Our target is an XRE family DNA-binding transcriptional regulator from Staphylococcaceae: MAHRLEEIRKSKGITQTHVALKLGYKTSSYYNSIEKDKNYVPKLDMAYKLSEILNEPLEELFPNEKILA

Our starting binder is a nanobody: QVQLVESGGGLVQAGGSLRLSCAASGFTSSDDVMYWYRQAPGKEREWVAAILMSTGNSEYADSVKGRFTISRDNAKNTVYLQMNSLKPEDTAVYYCYVYDTKHYWGQGTQVTVSA

A model of the two together, with the target as the first chain:
């Protein structure tokens, strides 16, 4: 897995709806597809947003990925 | 420390309407997502609706889409649930919820929809 988004989100008791709405989406369905994509790697902008929303360093969310500007 | 207090529950006939309120105190961020959940007797607590307080963007469970509307009043730190076209299946205790570094739940308000 390129990311630990689902694992970390669940460990903190955070809903997919919470993350989706804070990202600016109307529903959680697109965010759910991101979590289920084993190969998902964000651009730097999105990586920082997810880090802030989940209150977790981006290197913990994406431990095997190089996140470039 | 967030405190949530629900009100507006009651007994209503099928097809009727109710408006629930959830007043939040101790709230420090307009960037929070506030929720309504409900729990019917003998069932698991289920999500109903959510709203991002800063924008008003909202999401609904399929079972209530088109019948329920979540809204907010940031000046009062209050979230509302307008429930229209009520069905007996909507009978439940309705809970307000927010995640703001911790999980905060209200005490719940009973909604009973008679046939």
């Amino acid at each position: 897995m390129a990311h630990r988004l689902e694992e970390i989100r669940k460990s903190k008791g955070i809903t997919q709806t919470h993350v989706a709405l804070k990202l600016g989406y109307k529903t959680s369905s697109y965010y759910n597809s991101i979590e289920k994509d084993k190969n998902y790697v964000p651009k730097l902008d999105m990586a920082y947003k997810l880090s802030e929303i989940l209150n977790e360093p981006l290197e913990e969310l994406f431990p095997n990925e190089k996140i470039l500007a | 420390q967030v405190q949530l207090v629900e009100s507006g529950g009651g007994l209503v006939q099928a097809g009727g309407s109710l408006r629930l309120s959830c007043a939040a105190s101790g709230f420090t961020s307009s960037d929070d997502v506030m929720y309504w959940y409900r729990q019917a007797p003998g069932k698991e607590r289920e999500w109903v609706a959510a709203i991002l307080m800063s924008t008003g963007n909202s999401e609904y469970a399929d079972s209530v889409k088109g019948r329920f509307t979540i809204s907010r009043d940031n000046a009062k730190n209050t979230v509302y649930l307008q429930m229209n076209s009520l069905k007996p299946e909507d009978t439940a205790v309705y809970y307000c919820y927010v995640y703001d570094t911790k999980h905060y739940w209200g005490q719940g308000t009973q909604v009973t929809v008679s046939a």

Everything we will see, structures and binding effects alike, comes from computation, and nothing is measured. Residues are numbered sequentially along each chain, without an antibody scheme.

The site runs from K12 to S28 of the target, across helices and loops. In the binder's CDR1, D31 forms a salt bridge with target K22, V33 rests on target H18 and L21, and Y35 hydrogen-bonds to target T15 and H18. In CDR2, L52 lies against target L21 and K22, and E59 hydrogen-bonds to target T17 and S28. In CDR3, Y99 meets target I14, and H103 meets target K12 and G13.

Every swap is in the binder. Each variant is built on the best design so far, the template, and compared with it.

## Variant 1

We begin with I51F, S58M and E59Y, and get a far poorer predicted binder. The model cannot place it reliably on the target. In CDR2, I51 and S58 only graze the target, but E59 hydrogen-bonds to target T17 and S28 and leans on T27. A carboxylate suits those hydroxyl-bearing residues, so losing it is a plausible cause, though the two larger neighbors may contribute.

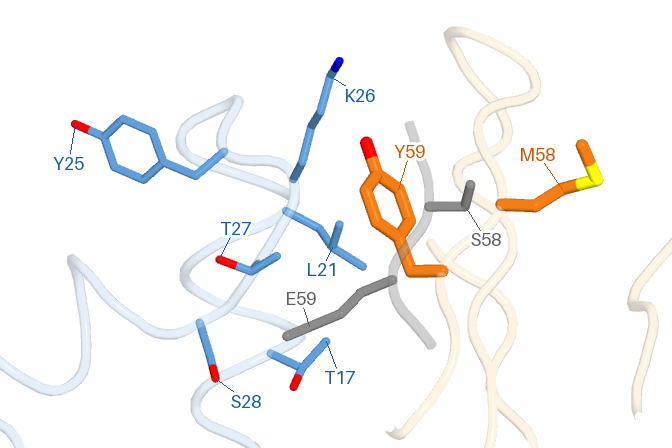
E59Y and S58M beside target T17, L21 and S28, with old side chains gray, new ones orange and target residues blue. The close-ups each come from a single predicted structure, whose polar contacts are dashed; some don't hold up in repeat predictions, and the text doesn't count them.

## Variant 2

With Y99F and T101D in CDR3, predicted affinity is essentially unchanged. F99 sits on target I14 just as tyrosine does, and neither residue at 101 makes a lasting contact. The tyrosine hydroxyl looks dispensable here. We keep the starting template.

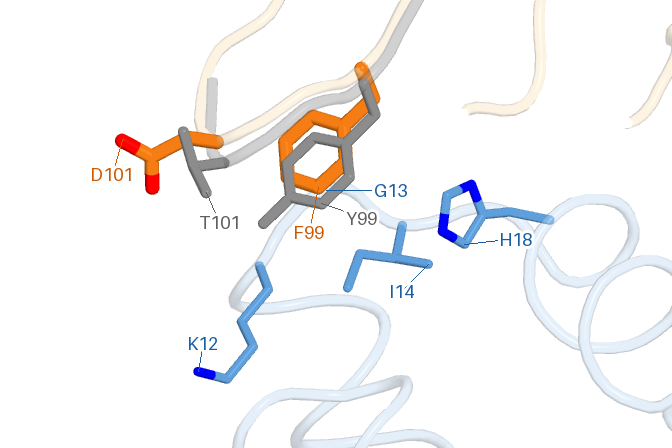
Y99F and T101D with target K12, G13, I14 and H18.

## Variant 3

The predicted effect of D31E, S58Y and Y99S is negative. No dependable pose emerges. Glutamate keeps the charge facing target K22 but lengthens its reach, tyrosine adds bulk at the edge of the site, and serine removes the ring covering target I14. Any of these could matter.

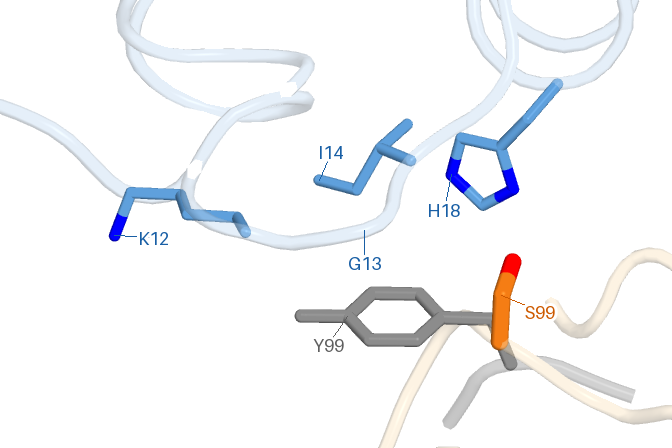
Y99S with target K12, G13, I14 and H18.

## Variant 4

D31A, N57Y and Y97H make a poorer predicted binder, again with an uncertain pose. Alanine cannot form the salt bridge to target K22. In the template, N57 only brushes target L21, G24 and K26, and Y97 only brushes target G13, so their contacts tell us little about the loss.

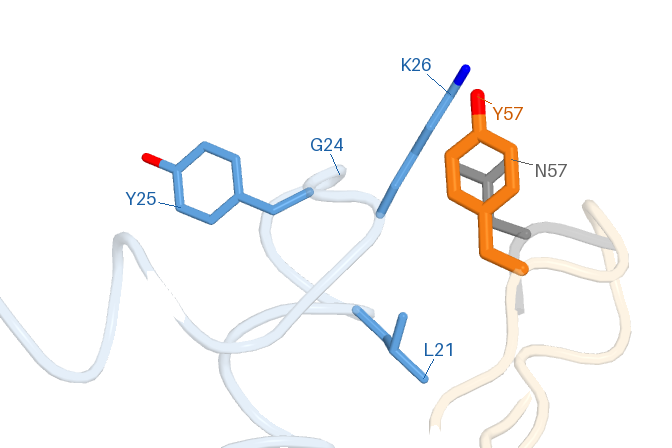
N57Y with target L21, G24, Y25 and K26.

## Variant 5

Next come D31Q, A50T and S58W, and predicted affinity is much lower. The binder finds no settled position. Glutamine removes the charge paired with target K22, while both CDR2 swaps enlarge small residues lying near target L21. Crowding is possible: this is the third losing variant with a larger residue at 58, always alongside other swaps.

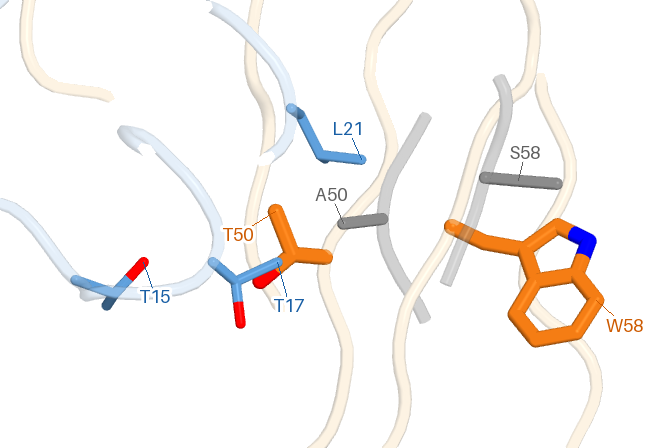
A50T and S58W with target T15, T17 and L21.

## Variant 6

For D31S and V33I, both in CDR1, the predicted effect is negative. Serine gives up the salt bridge to target K22, and isoleucine adds a carbon where valine fits against target H18 and L21. Without a trustworthy pose, we cannot tell which change matters.

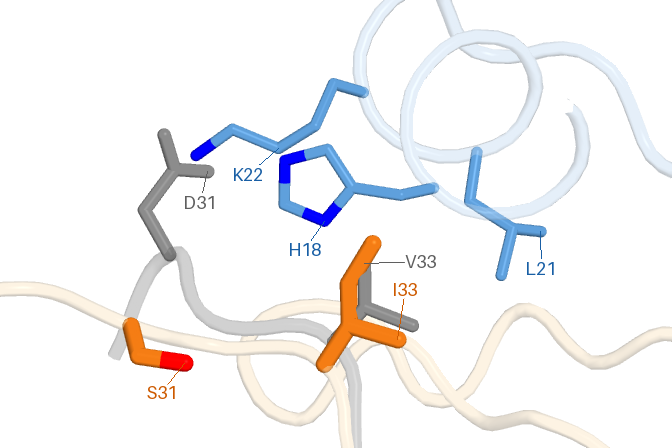
V33I and D31S with target H18, L21 and K22.

## Variant 7

Combine D31S with L52I and Y99W, and we have a much poorer predicted binder. Its placement is unresolved. Besides removing the salt bridge, these swaps reshape two hydrophobic contacts: leucine's on target L21 and K22, and tyrosine's on target I14. Similar chemistry need not mean a similar fit.

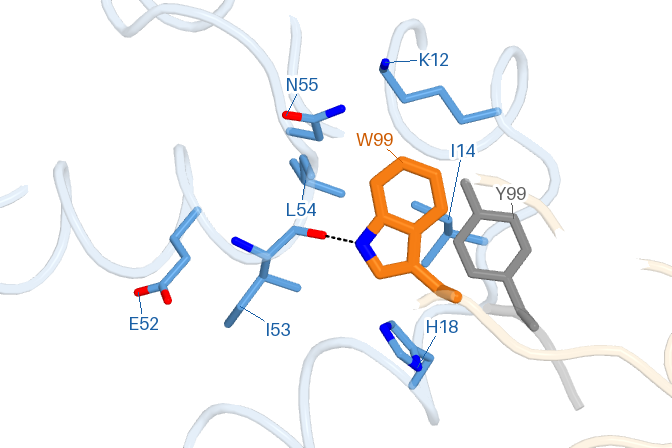
Y99W with target residues including K12, I14, H18 and L54.

## Variant 8

Predicted affinity is lower with Y35D and Y99D, and no clear pose remains. Y35 lies on target T15 and hydrogen-bonds to it and to the H18 backbone, while Y99 covers target I14. Short, charged aspartates probably supply neither the reach nor the nonpolar surface of these rings.

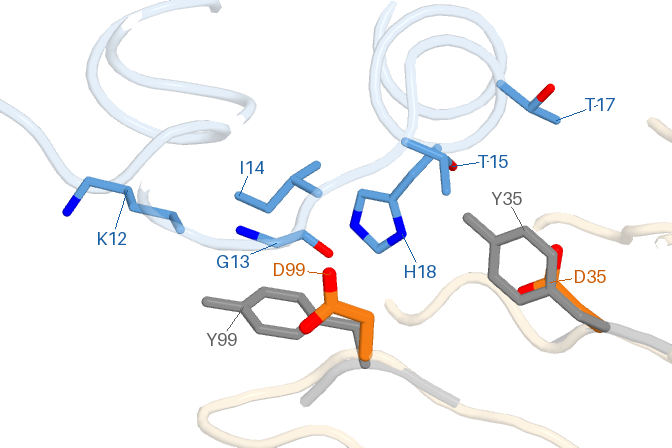
Y99D and Y35D with target I14, T15, T17 and H18.

## Variant 9

D31S, N57L and Y99F give a better predicted binder. L57 now packs against target L21, G24 and K26, which asparagine hardly reaches. F99 stays on target I14. S31 loses the salt bridge but keeps the backbone hydrogen bond to target K22, so that charge pair is not essential.

Leucine's nonpolar contact is the likeliest source of the gain, although no variant tests it alone. All three swaps go into the new template.

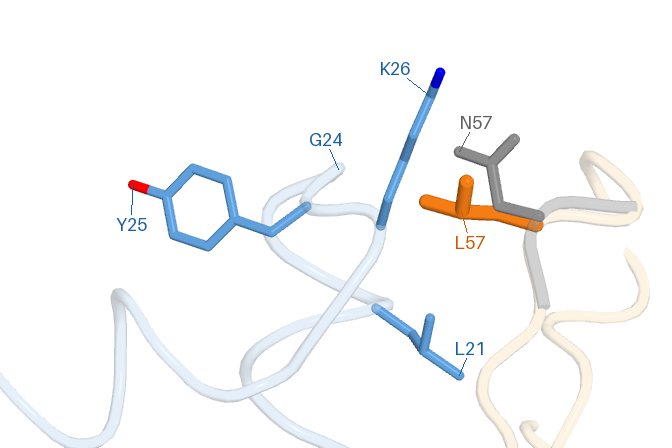
N57L with target L21, G24, Y25 and K26.

## Variant 10

With D32Y and H103K, the predicted effect is strongly negative. The model offers no reliable pose. H103 in the template hydrogen-bonds to the backbone of target K12 and rests on G13, and lysine replaces its ring with a flexible, charged chain. D32 has no steady contact, so any cost of tyrosine there is unexplained.

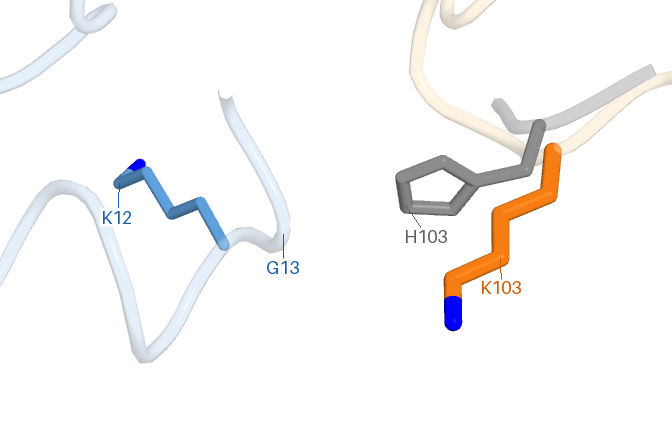
H103K beside target K12 and G13, with the variant overlaid on the earlier design's pose.

## Variant 11

Now take D32E, V33I and H103K: predicted affinity is higher. The binder shifts on the target. K103 hydrogen-bonds to the backbone of target S11 instead of K12, I33 keeps target H18 but leaves L21, and E32 makes no lasting contact.

Other residues follow. Y35 gains packing on target I14 and now hydrogen-bonds to the T15 backbone and to H18, giving up its bond to the T15 side chain. S31 loses its backbone bond to target K22, and L52 loosens from target L21.

V33I and H103K have each appeared in a losing variant, so their value seems to depend on their partners. All three swaps are carried forward.

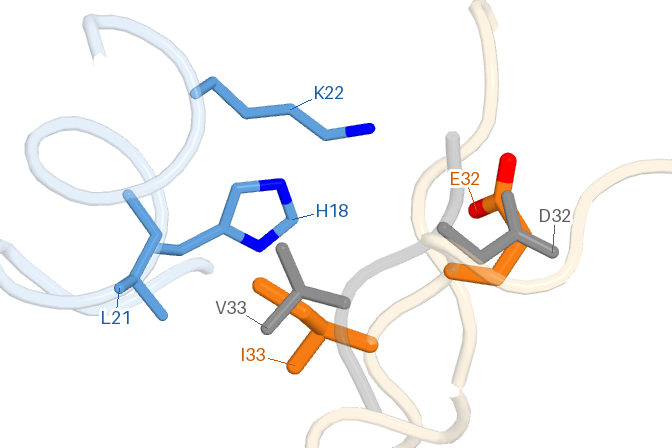
V33I and D32E with target H18, L21 and K22.

## Variant 12

Y35A and L57H yield a far poorer predicted binder, with no convincing pose. Alanine strips away the ring and hydroxyl that engage target I14, T15 and H18. Histidine puts a more polar group where leucine meets target L21. Both plausibly cost useful contact.

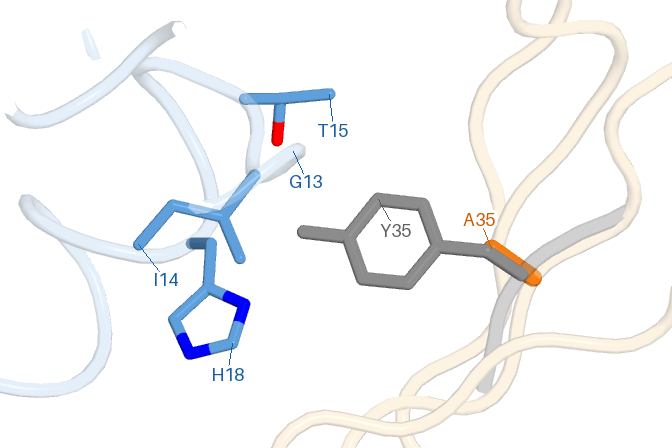
Y35A beside target I14, T15 and H18, overlaid on the earlier design's pose.

## Variant 13

Predicted affinity is sharply lower for S31K and Y35R, and the pose is lost. Arginine can donate hydrogen bonds, but probably cannot reproduce tyrosine's fit against target I14 and T15. Lysine at 31 may also be repelled by target K22, which serine only skims.

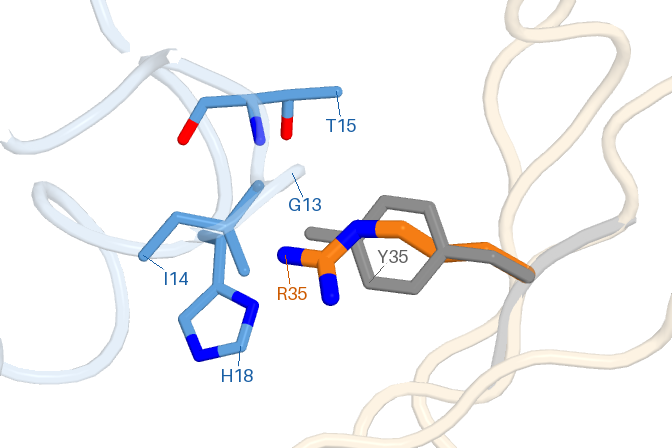
Y35R beside target I14, T15 and H18, overlaid on the earlier design's pose.

## Variant 14

The pair S31W and K103H has a large negative predicted effect. No pose is well supported. Tryptophan brings considerable bulk near target K22. Histidine, workable in the original pose, may be too short to reach the target S11 backbone as lysine does.

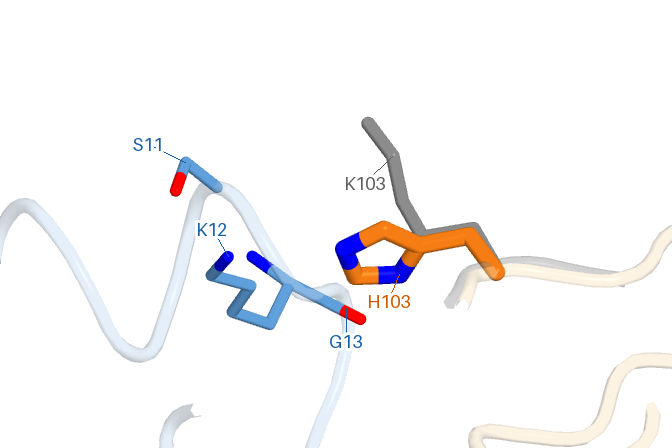
K103H beside target S11, K12 and G13, overlaid on the earlier design's pose.

## Variant 15

S31E, Y35G and Y97L produce a much poorer predicted binder that the model cannot position. Glycine removes the whole Y35 side chain. In this template, Y97 hydrogen-bonds to the target K12 backbone and rests on G13, and leucine has no hydroxyl for that bond. Any attraction between E31 and target K22 is apparently insufficient to compensate.

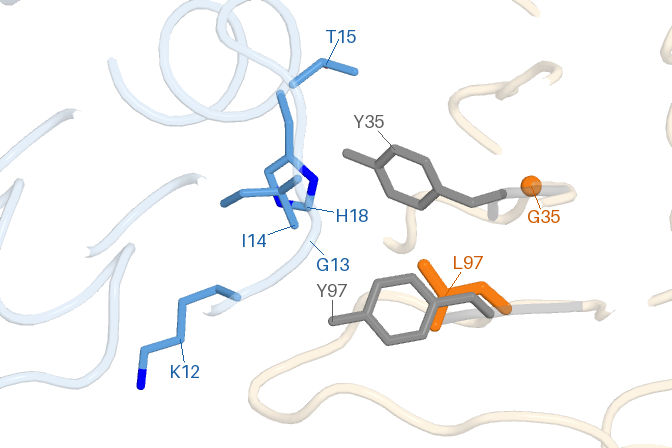
Y35G and Y97L beside target K12, G13, T15 and H18, overlaid on the earlier design's pose.

## Variant 16

With T101G and K103H, predicted affinity is far lower and the placement is unclear. T101 bonds to target N55 through its backbone, which glycine retains, but added flexibility could loosen CDR3. A second loss involving K103H strengthens the case for lysine's bond to target S11, without isolating it.

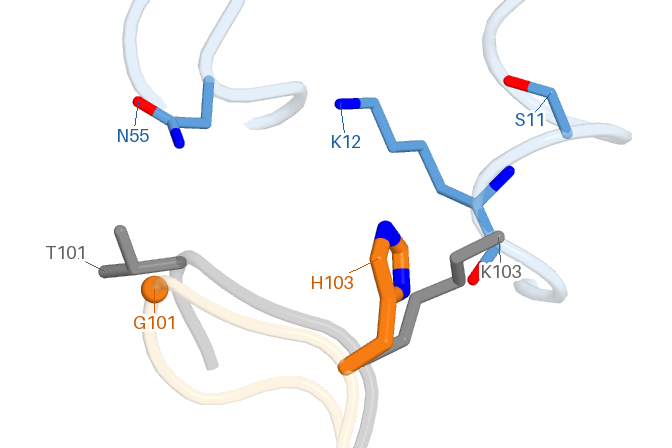
K103H and T101G beside target S11, K12 and N55, overlaid on the earlier design's pose.

## Variant 17

For L52S, L57R and F99Y, the predicted effect is negative. Here we can inspect a pose. R57 trades packing on target L21 for a hydrogen bond to the target K26 backbone. Y99 gains a hydrogen bond to target K12 and still packs on K12 and I14, but loses phenylalanine's contact with target L54. Position 52 stays marginal. The new polar bonds appear not to repay the lost hydrophobic contacts.

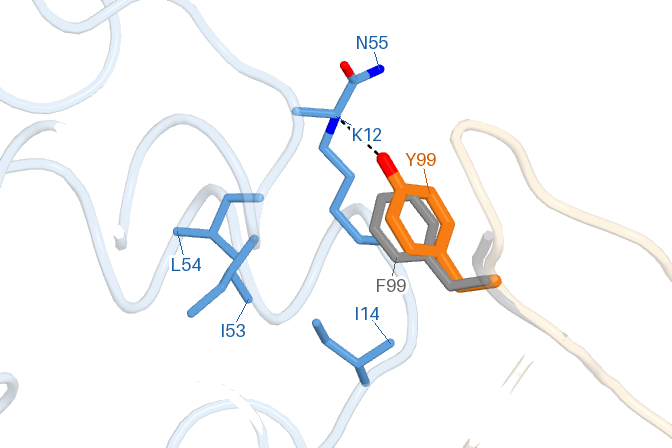
F99Y with target K12, I14, I53, L54 and N55.

## Variant 18

L52A and T55G in CDR2 make a better predicted binder. A52, like leucine in the template, only grazes target L21, and neither residue at 55 holds a steady contact. The contacts do not explain the gain; perhaps smaller residues let the loop settle more easily. We keep both swaps.

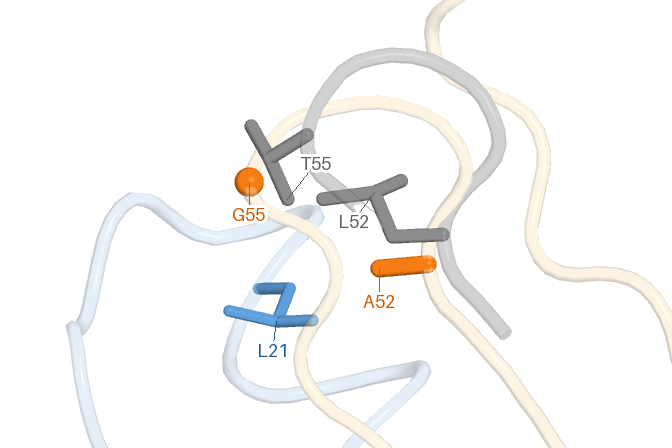
L52A and T55G with target L21.

## The resulting design

Variant 18 is the best overall, a far better predicted binder than the start, with a confidently modelled interface. It carries D31S, D32E, V33I, L52A, T55G, N57L, Y99F and H103K.

Its sequence is: QVQLVESGGGLVQAGGSLRLSCAASGFTSSSEIMYWYRQAPGKEREWVAAIAMSGGLSEYADSVKGRFTISRDNAKNTVYLQMNSLKPEDTAVYYCYVFDTKKYWGQGTQVTVSA

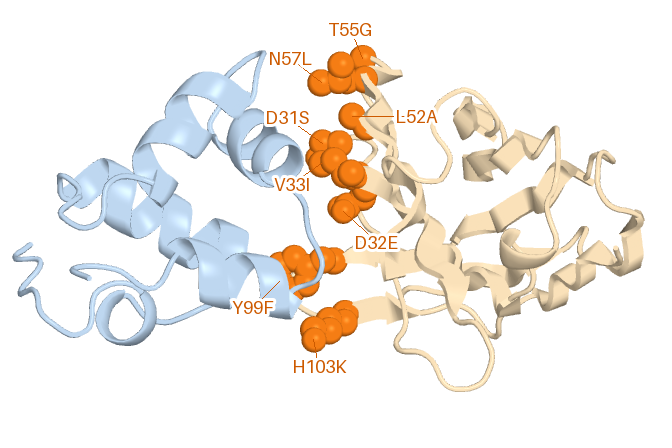
The whole final complex, with the target pale blue, the binder pale orange and side chains that differ from the start as orange spheres.

So what does this target want? The predictions favor aromatic side chains around its K12 to H18 stretch. Binder Y35 packs on target I14 and hydrogen-bonds to T15 and H18. Binder Y97 and framework Y37 offer hydroxyls to the target backbone at K12 and G13, while framework W47 rests on target T15. At binder position 99, phenylalanine covers target K12, I14 and L54.

They also favor aliphatic residues along the target helix, with binder I33 on H18 and binder L57 on L21. Polar groups complete the interface: binder E59 bonds to target T15 and T17, S31 to target K22, the T101 backbone to target N55, and K103 to the target S11 backbone. Binder positions 52 and 55 can be small.

The predictions discourage replacing Y35, putting polar residues at 57, adding bulk at 58, using small polar residues at 99, or restoring H103 once the pose has shifted. Because every variant combines swaps, these preferences are inferences, and they are safest for the combinations we have seen.